Designing a minibinder for a PTS system sorbose subfamily IIB component

The binder covers a surface made of loops, helices and strands on a PTS system sorbose subfamily IIB component from the Terrabacteria group, possibly one domain of a larger protein. Nothing here is measured in a laboratory: every structure is computed, and so is every outcome.

Target sequence: MDKIGHVRIDDRLIHGQIVASWISVLGCNTIVVADDKAAGDPLQSMLLEMAVPPGIKLKILKVADAAAWLNSPEAERPRTLVVLRDVVSALALVDQGVELDEINVGNVSANPKKTKYSKSVWLDEQDIENFRSLRDKGIYLEVRVVPSEKGTDLFSMVK

Starting binder, 68 residues: QNIIEIVKELIKIVKKAIKEVEKKIDKADEEGADKEELYKLYKALMILEIIENILQYILRKLEEIENQ

At one end of the site, the target presents Lys116, Lys119, Trp122 and a loop containing Ala110 and Pro112. Arg12, His15, Gly16 and Gln17 occupy the middle, and Leu47, Met50, Ala51 and Pro54 lie beyond. The binder lays its second helix along this surface, while its first helix reaches the lysines. Every substitution is in the binder, and each candidate is made from and compared with the running best, initially the starting design.

What does M46D+N53D do? Both positions are on the binder's second helix, where Met46 rests against the target's Arg12 and Asn53 against Ala51.

Prediction: The candidate binds better and becomes the running best. Asp53 hydrogen-bonds to the backbone of the target's Gly16, while Asp46 only grazes Arg12, His15 and Ser109. The new bond may help, as may negative charge near an arginine, but the credit cannot be divided.

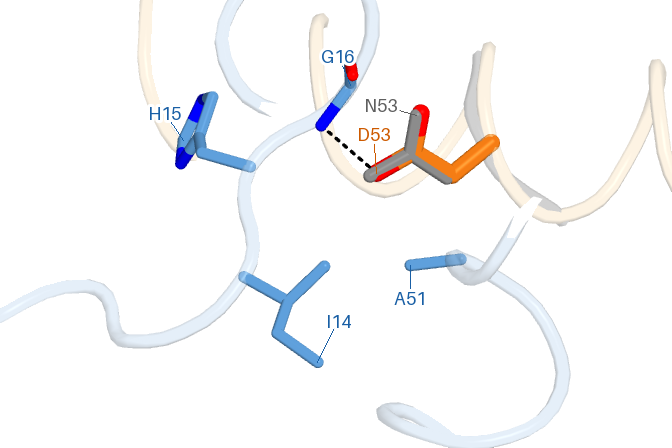
N53D near the target's His15, Gly16 and Ala51, with the old side chain gray, the new one orange and target residues blue. These views use one predicted model apiece and draw its polar contacts as dashes; the description keeps to bonds found in a majority of the models.

How does V7T+L38E fare? The binder's Val7, on the first helix, has no lasting target contact; Leu38, on the second, leans on the target's Trp122.

Prediction: Binding is about the same, and neither substitution is kept. Thr7 stays out of the interface. Glu38 retains Trp122 and adds a salt bridge to the target's Lys116, so a new charge pair does not guarantee a gain.

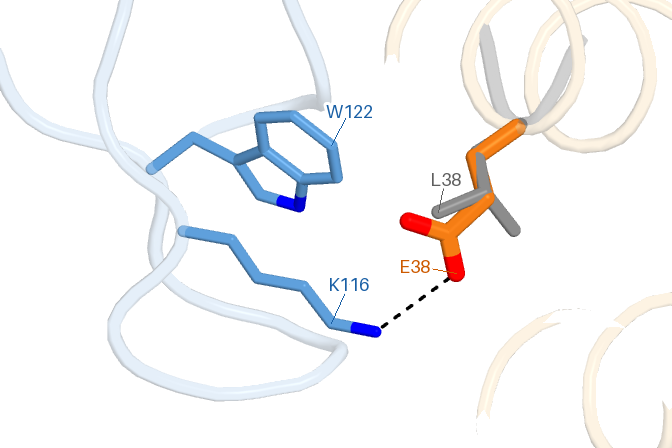
L38E beside the target's Lys116 and Trp122.

What about D29Q+I54Y? The binder's Asp29, on the first helix, pairs with the target's Lys116, and Ile54, on the second, touches Leu47.

Prediction: This binds far worse, and the model cannot place the binder reliably. Glutamine gives up the charge needed for a salt bridge and tyrosine may crowd Leu47, though both explanations are inferences.

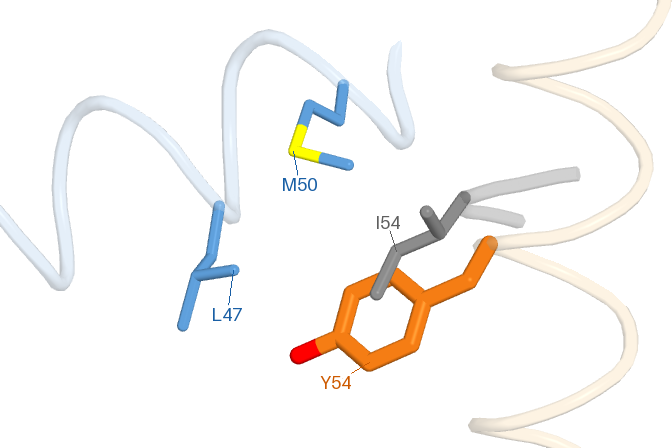
I54Y with the target's Leu47 and Met50.

What happens with L38E+Y42N? The binder's Leu38 contacts the target's Trp122, while Tyr42, one turn along, covers Ala110 and hydrogen-bonds to the Lys119 backbone.

Prediction: Binding improves, and both substitutions join the running best. Glu38 again bridges to Lys116, Asn42 keeps Ala110 without the backbone bond, and the binder's Asp29 gains contact with Lys119. Since L38E gave no gain alongside V7T, the smaller residue at 42 probably matters, alone or together with Glu38.

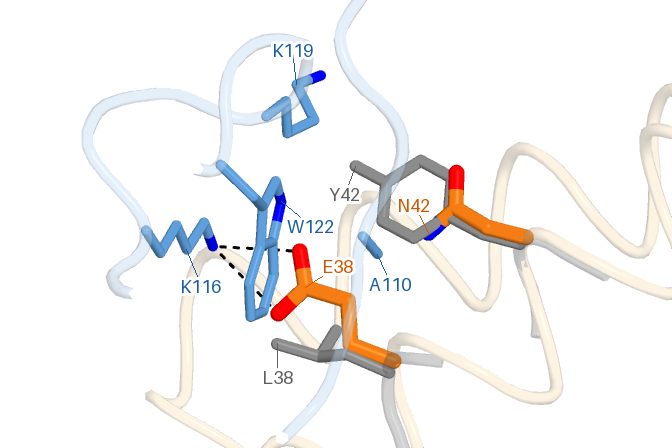
L38E+Y42N among the target's Ala110, Lys116, Lys119 and Trp122.

Where does D29Y+D53Q lead? The binder's Asp29 pairs with the target's Lys116 and touches Lys119; Asp53 now sits against Ala51.

Prediction: The candidate binds worse and is set aside. Tyr29 lies along Lys116, Ser118 and Lys119 without a salt bridge. Gln53 touches His15, Gly16 and Ala51 and bonds to the Gly16 backbone. The extra packing apparently does not repay the loss of two negative charges.

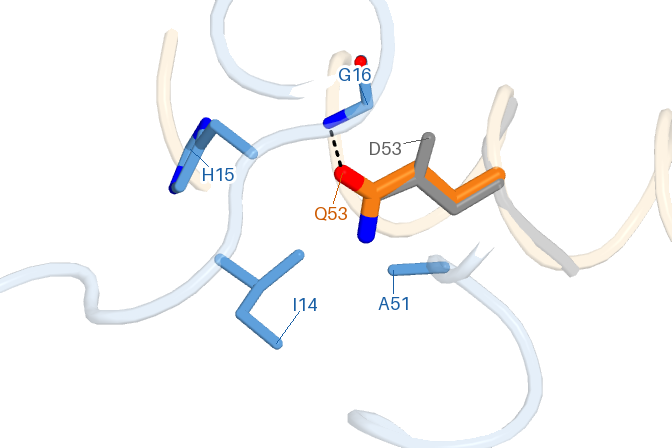
D53Q near the target's His15, Gly16 and Ala51.

And K35F+D53W? The binder's Lys35, early in the second helix, contacts the target's Pro112 and Trp122 and hydrogen-bonds to the Lys114 backbone. Asp53 touches Ala51.

Prediction: Binding is far worse, with no dependable arrangement of the two proteins. Phenylalanine cannot make lysine's side-chain hydrogen bond, and tryptophan may be too large for the space by Gly16 and Ala51.

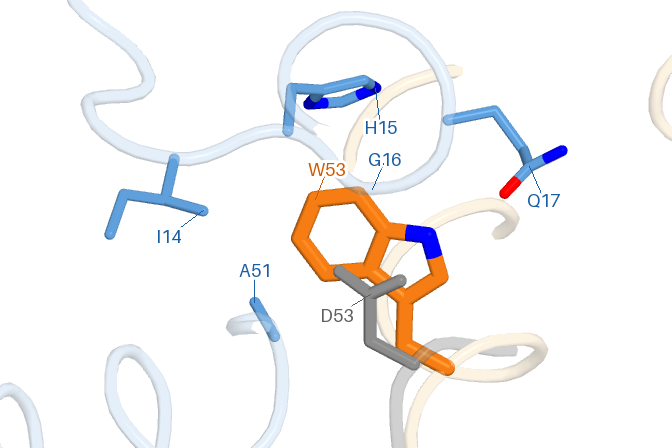
D53W with the target's His15, Gly16, Gln17 and Ala51.

What follows from E49R+I54K? Midway along the binder's second helix, Glu49 touches and hydrogen-bonds to the target's His15, while Ile54 meets Leu47.

Prediction: The pair binds far worse. Arg49 still touches His15 but brings positive charge close to the target's Arg12. Lys54 lies against the nonpolar Leu47 and Met50, and the binder's Asp53 loses Ala51. Repulsion and a charge on a greasy patch are both plausible costs.

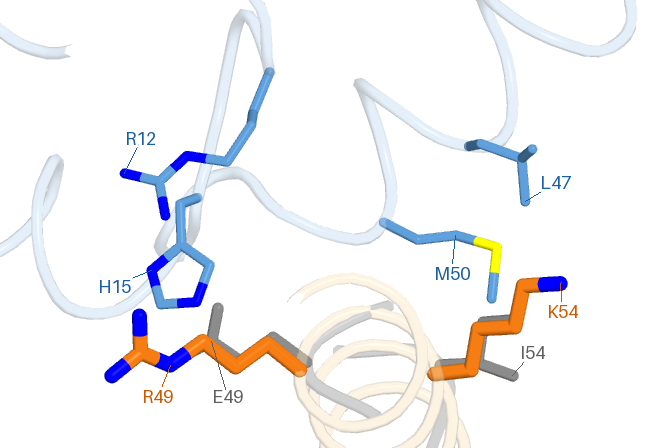
E49R+I54K opposite the target's Arg12, His15, Leu47 and Met50.

How does Y39F+R60A compare? The binder's Tyr39 rests on the target's Pro112. Arg60, far along the same helix, touches Pro54 and hydrogen-bonds to the Met50 backbone.

Prediction: This candidate binds worse. Phe39 preserves the proline contact, whereas Ala60 has no steady partner. That makes the missing arginine the likelier cause, although the tyrosine hydroxyl goes too.

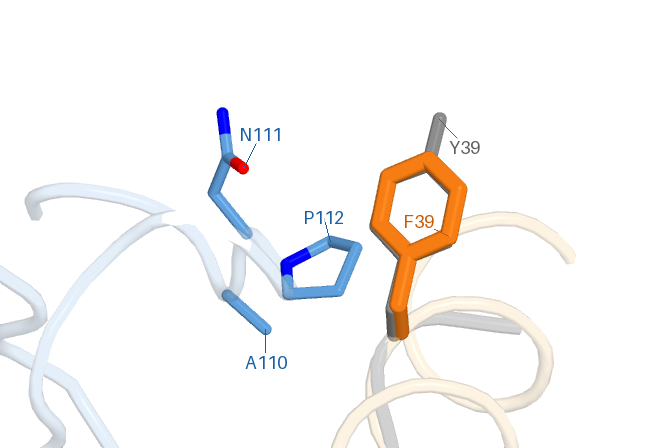
Y39F beside the target's Ala110, Asn111 and Pro112.

What comes of E38S+Y39S? The binder's Glu38 pairs with the target's Lys116 and touches Trp122, and its neighbor Tyr39 covers Pro112.

Prediction: Binding is far worse, and no trustworthy complex emerges. Two serines are probably too short to replace these contacts, and they also favor a helix less.

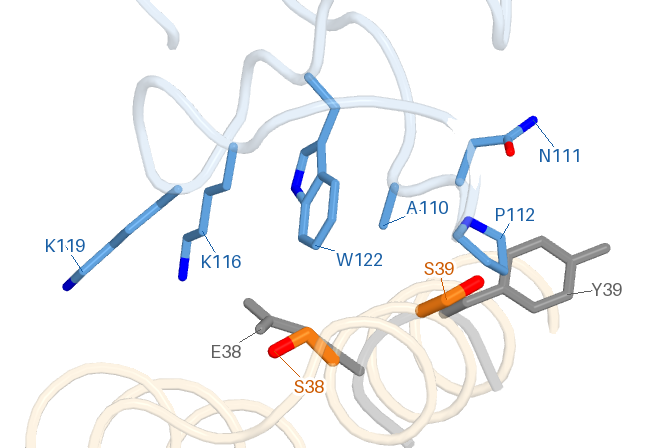
E38S+Y39S with the target's Pro112, Lys116 and Trp122.

What is the effect of D29R+E38L? The binder's Asp29 and Glu38 both form salt bridges with the target's Lys116, and they touch Lys119 and Trp122 respectively.

Prediction: It binds far worse, leaving the binder's position uncertain. Leu38 was tolerated in earlier designs, so suspicion falls on putting arginine by the target's lysines while removing both acidic partners of Lys116.

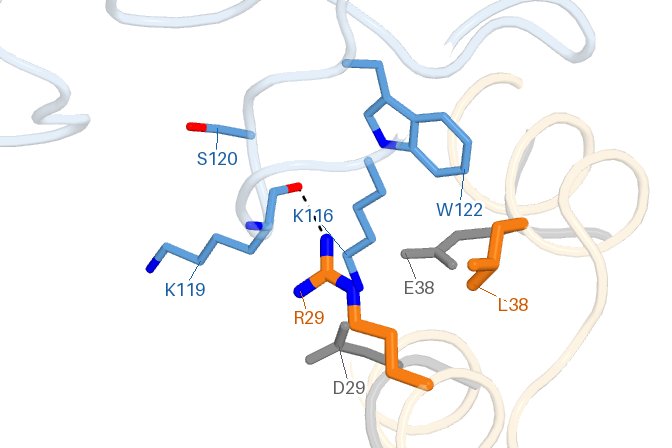
D29R+E38L near the target's Lys116, Lys119 and Trp122.

What about K35R+E36Q? The binder's Lys35 contacts the target's Pro112 and Trp122 and bonds to the Lys114 backbone; Glu36 only brushes Pro112.

Prediction: The candidate binds worse. Gln36 settles against Pro112, and Arg35 keeps the packing contacts but loses the backbone bond. That loss may explain the result, suggesting that side-chain geometry matters at 35 even when charge is conserved.

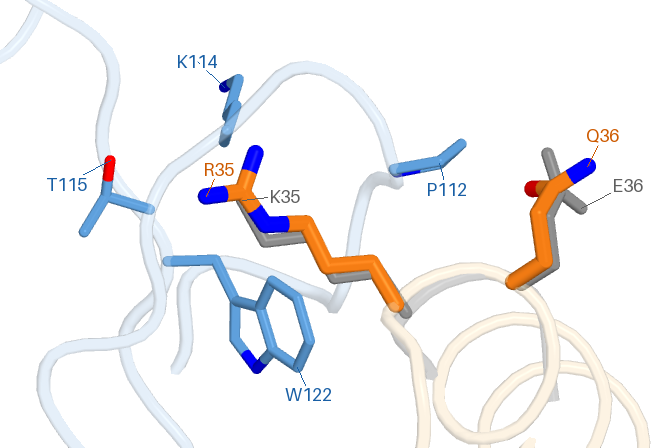
K35R+E36Q around the target's Pro112, Lys114 and Trp122.

How does D53W+Y57F turn out? The binder's Asp53 touches the target's Ala51, and Tyr57, one turn on, lies against Met50.

Prediction: Binding is far worse, with no reliable placement. Both candidates containing Trp53 behave this way, which points toward its bulk, though neither tests it alone. The value of the Tyr57 hydroxyl remains unknown.

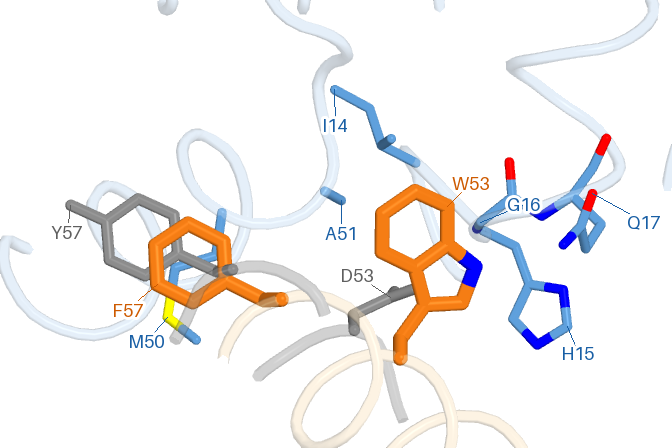
D53W+Y57F with the target's His15, Gly16, Met50 and Ala51.

What does E36K+N42D bring? The binder's Glu36 is at the fringe of the target's Pro112, and Asn42 sits on Ala110.

Prediction: Binding is essentially unchanged, so the running best stands. Lys36 has no lasting contact. Asp42 keeps Ala110, and both it and the binder's Asp46 form salt bridges with the target's Arg12. These contacts do not explain the absence of a gain.

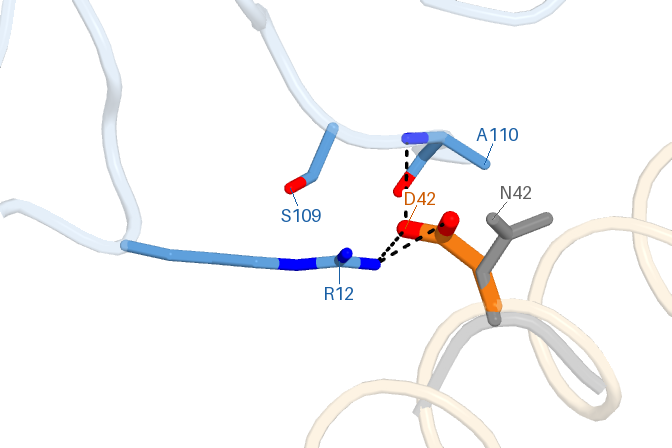
N42D near the target's Arg12, Ser109 and Ala110.

What happens with D34S+E49L? The binder's Asp34, in the loop between its helices, has no steady target contact. Glu49 touches and hydrogen-bonds to the target's His15.

Prediction: The candidate binds far better, and both substitutions are carried forward. Leu49 packs against Arg12 and His15. Arg12 also gains a hydrogen bond from the binder's Asn42 and a salt bridge with Asp46, while the binder's Ile25 reaches Lys119. Leucine may provide a nonpolar rest that positions the arginine for its polar partners. Ser34 stays off the target, but an indirect contribution cannot be excluded.

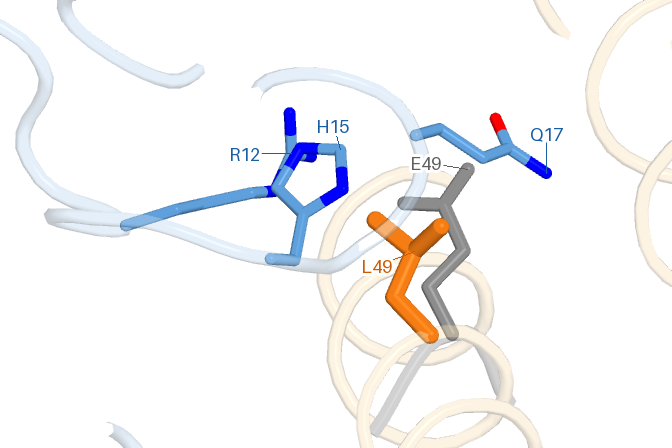
E49L beside the target's Arg12, His15 and Gln17.

And Y39W+I54V? The binder's Tyr39 lies on the target's Pro112, and Ile54 on Leu47.

Prediction: Binding stays about level, and neither substitution is adopted. Trp39 still covers Pro112, while Val54 touches Met50 instead of Leu47. Each keeps its chemical character, aromatic or aliphatic, which probably explains the tolerance.

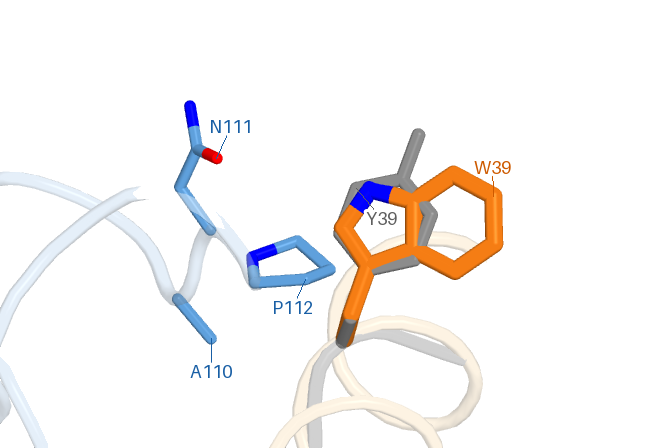
Y39W with the target's Ala110, Asn111 and Pro112.

Where does E38P+Y39V lead? The binder's Glu38 bridges to the target's Lys116 and touches Trp122, while Tyr39 contacts Pro112.

Prediction: This binds far worse. Pro38 retains only Trp122, Val39 touches Ala110, Asn111 and Pro112, and the binder's Ile25 and Asp29 both lose Lys119. Proline removes the salt bridge and may distort the helix; losing the ring at 39 could add to the cost.

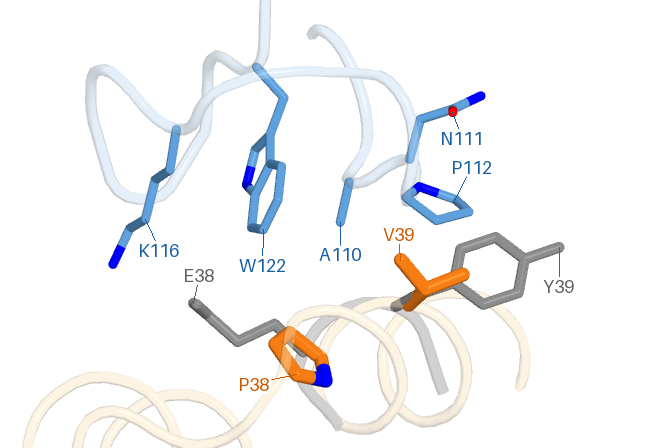
E38P+Y39V near the target's Pro112, Lys116 and Trp122.

How does E52M+D53N fare? The binder's Glu52 hydrogen-bonds to the target's Gln17. Asp53 touches His15 and Ala51 and bonds to the Gly16 backbone.

Prediction: Binding is worse. Met52 finds no steady partner, and Asn53 keeps Gly16 and Ala51 but loses His15. The missing Gln17 bond, the reduced negative charge or both may be responsible.

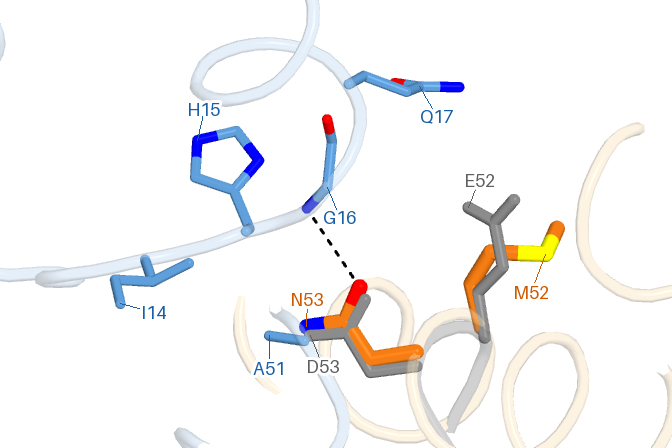
E52M+D53N with the target's His15, Gly16, Gln17 and Ala51.

The overall best carries D34S+L38E+Y42N+M46D+E49L+N53D. Its interface is modelled with confidence, and it is predicted to bind far better than the starting design.

Final binder: QNIIEIVKELIKIVKKAIKEVEKKIDKADEEGASKEEEYKLNKALDILLIIEDILQYILRKLEEIENQ

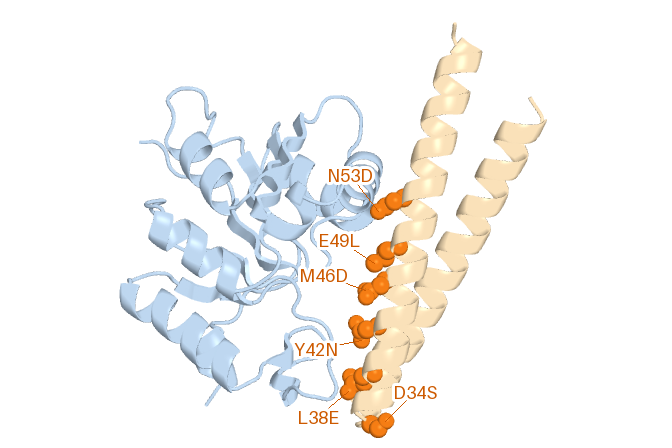
The whole final complex, with the target pale blue, the binder pale orange and side chains that differ from the start as orange spheres.

What, then, does this target want? Because substitutions come in pairs, preferences at single positions are inferences. At the lysine end, the predictions favor acidic binder residues: Asp29 and Glu38 for the target's Lys116, and the unvaried Asp26 for Lys119. They also favor the binder's Lys35, reaching the Lys114 backbone, and an aromatic ring at 39 over Pro112.

In the middle, the favored binder surrounds the target's Arg12 with a small polar residue at 42, aspartate at 46 and leucine at 49, with Leu45 also in contact. Its Glu52 bonds to Gln17, and the compact Asp53 to the Gly16 backbone. At the far end, an aliphatic residue at 54 and Tyr57 cover the target's Leu47 and Met50, while Arg60 holds the Met50 backbone and touches Pro54.

The predictions argue against positive charge at binder positions 29 and 49, tryptophan at 53, tyrosine or lysine at 54, proline at 38, and shortening the side chains at 38 and 39 together or at 60.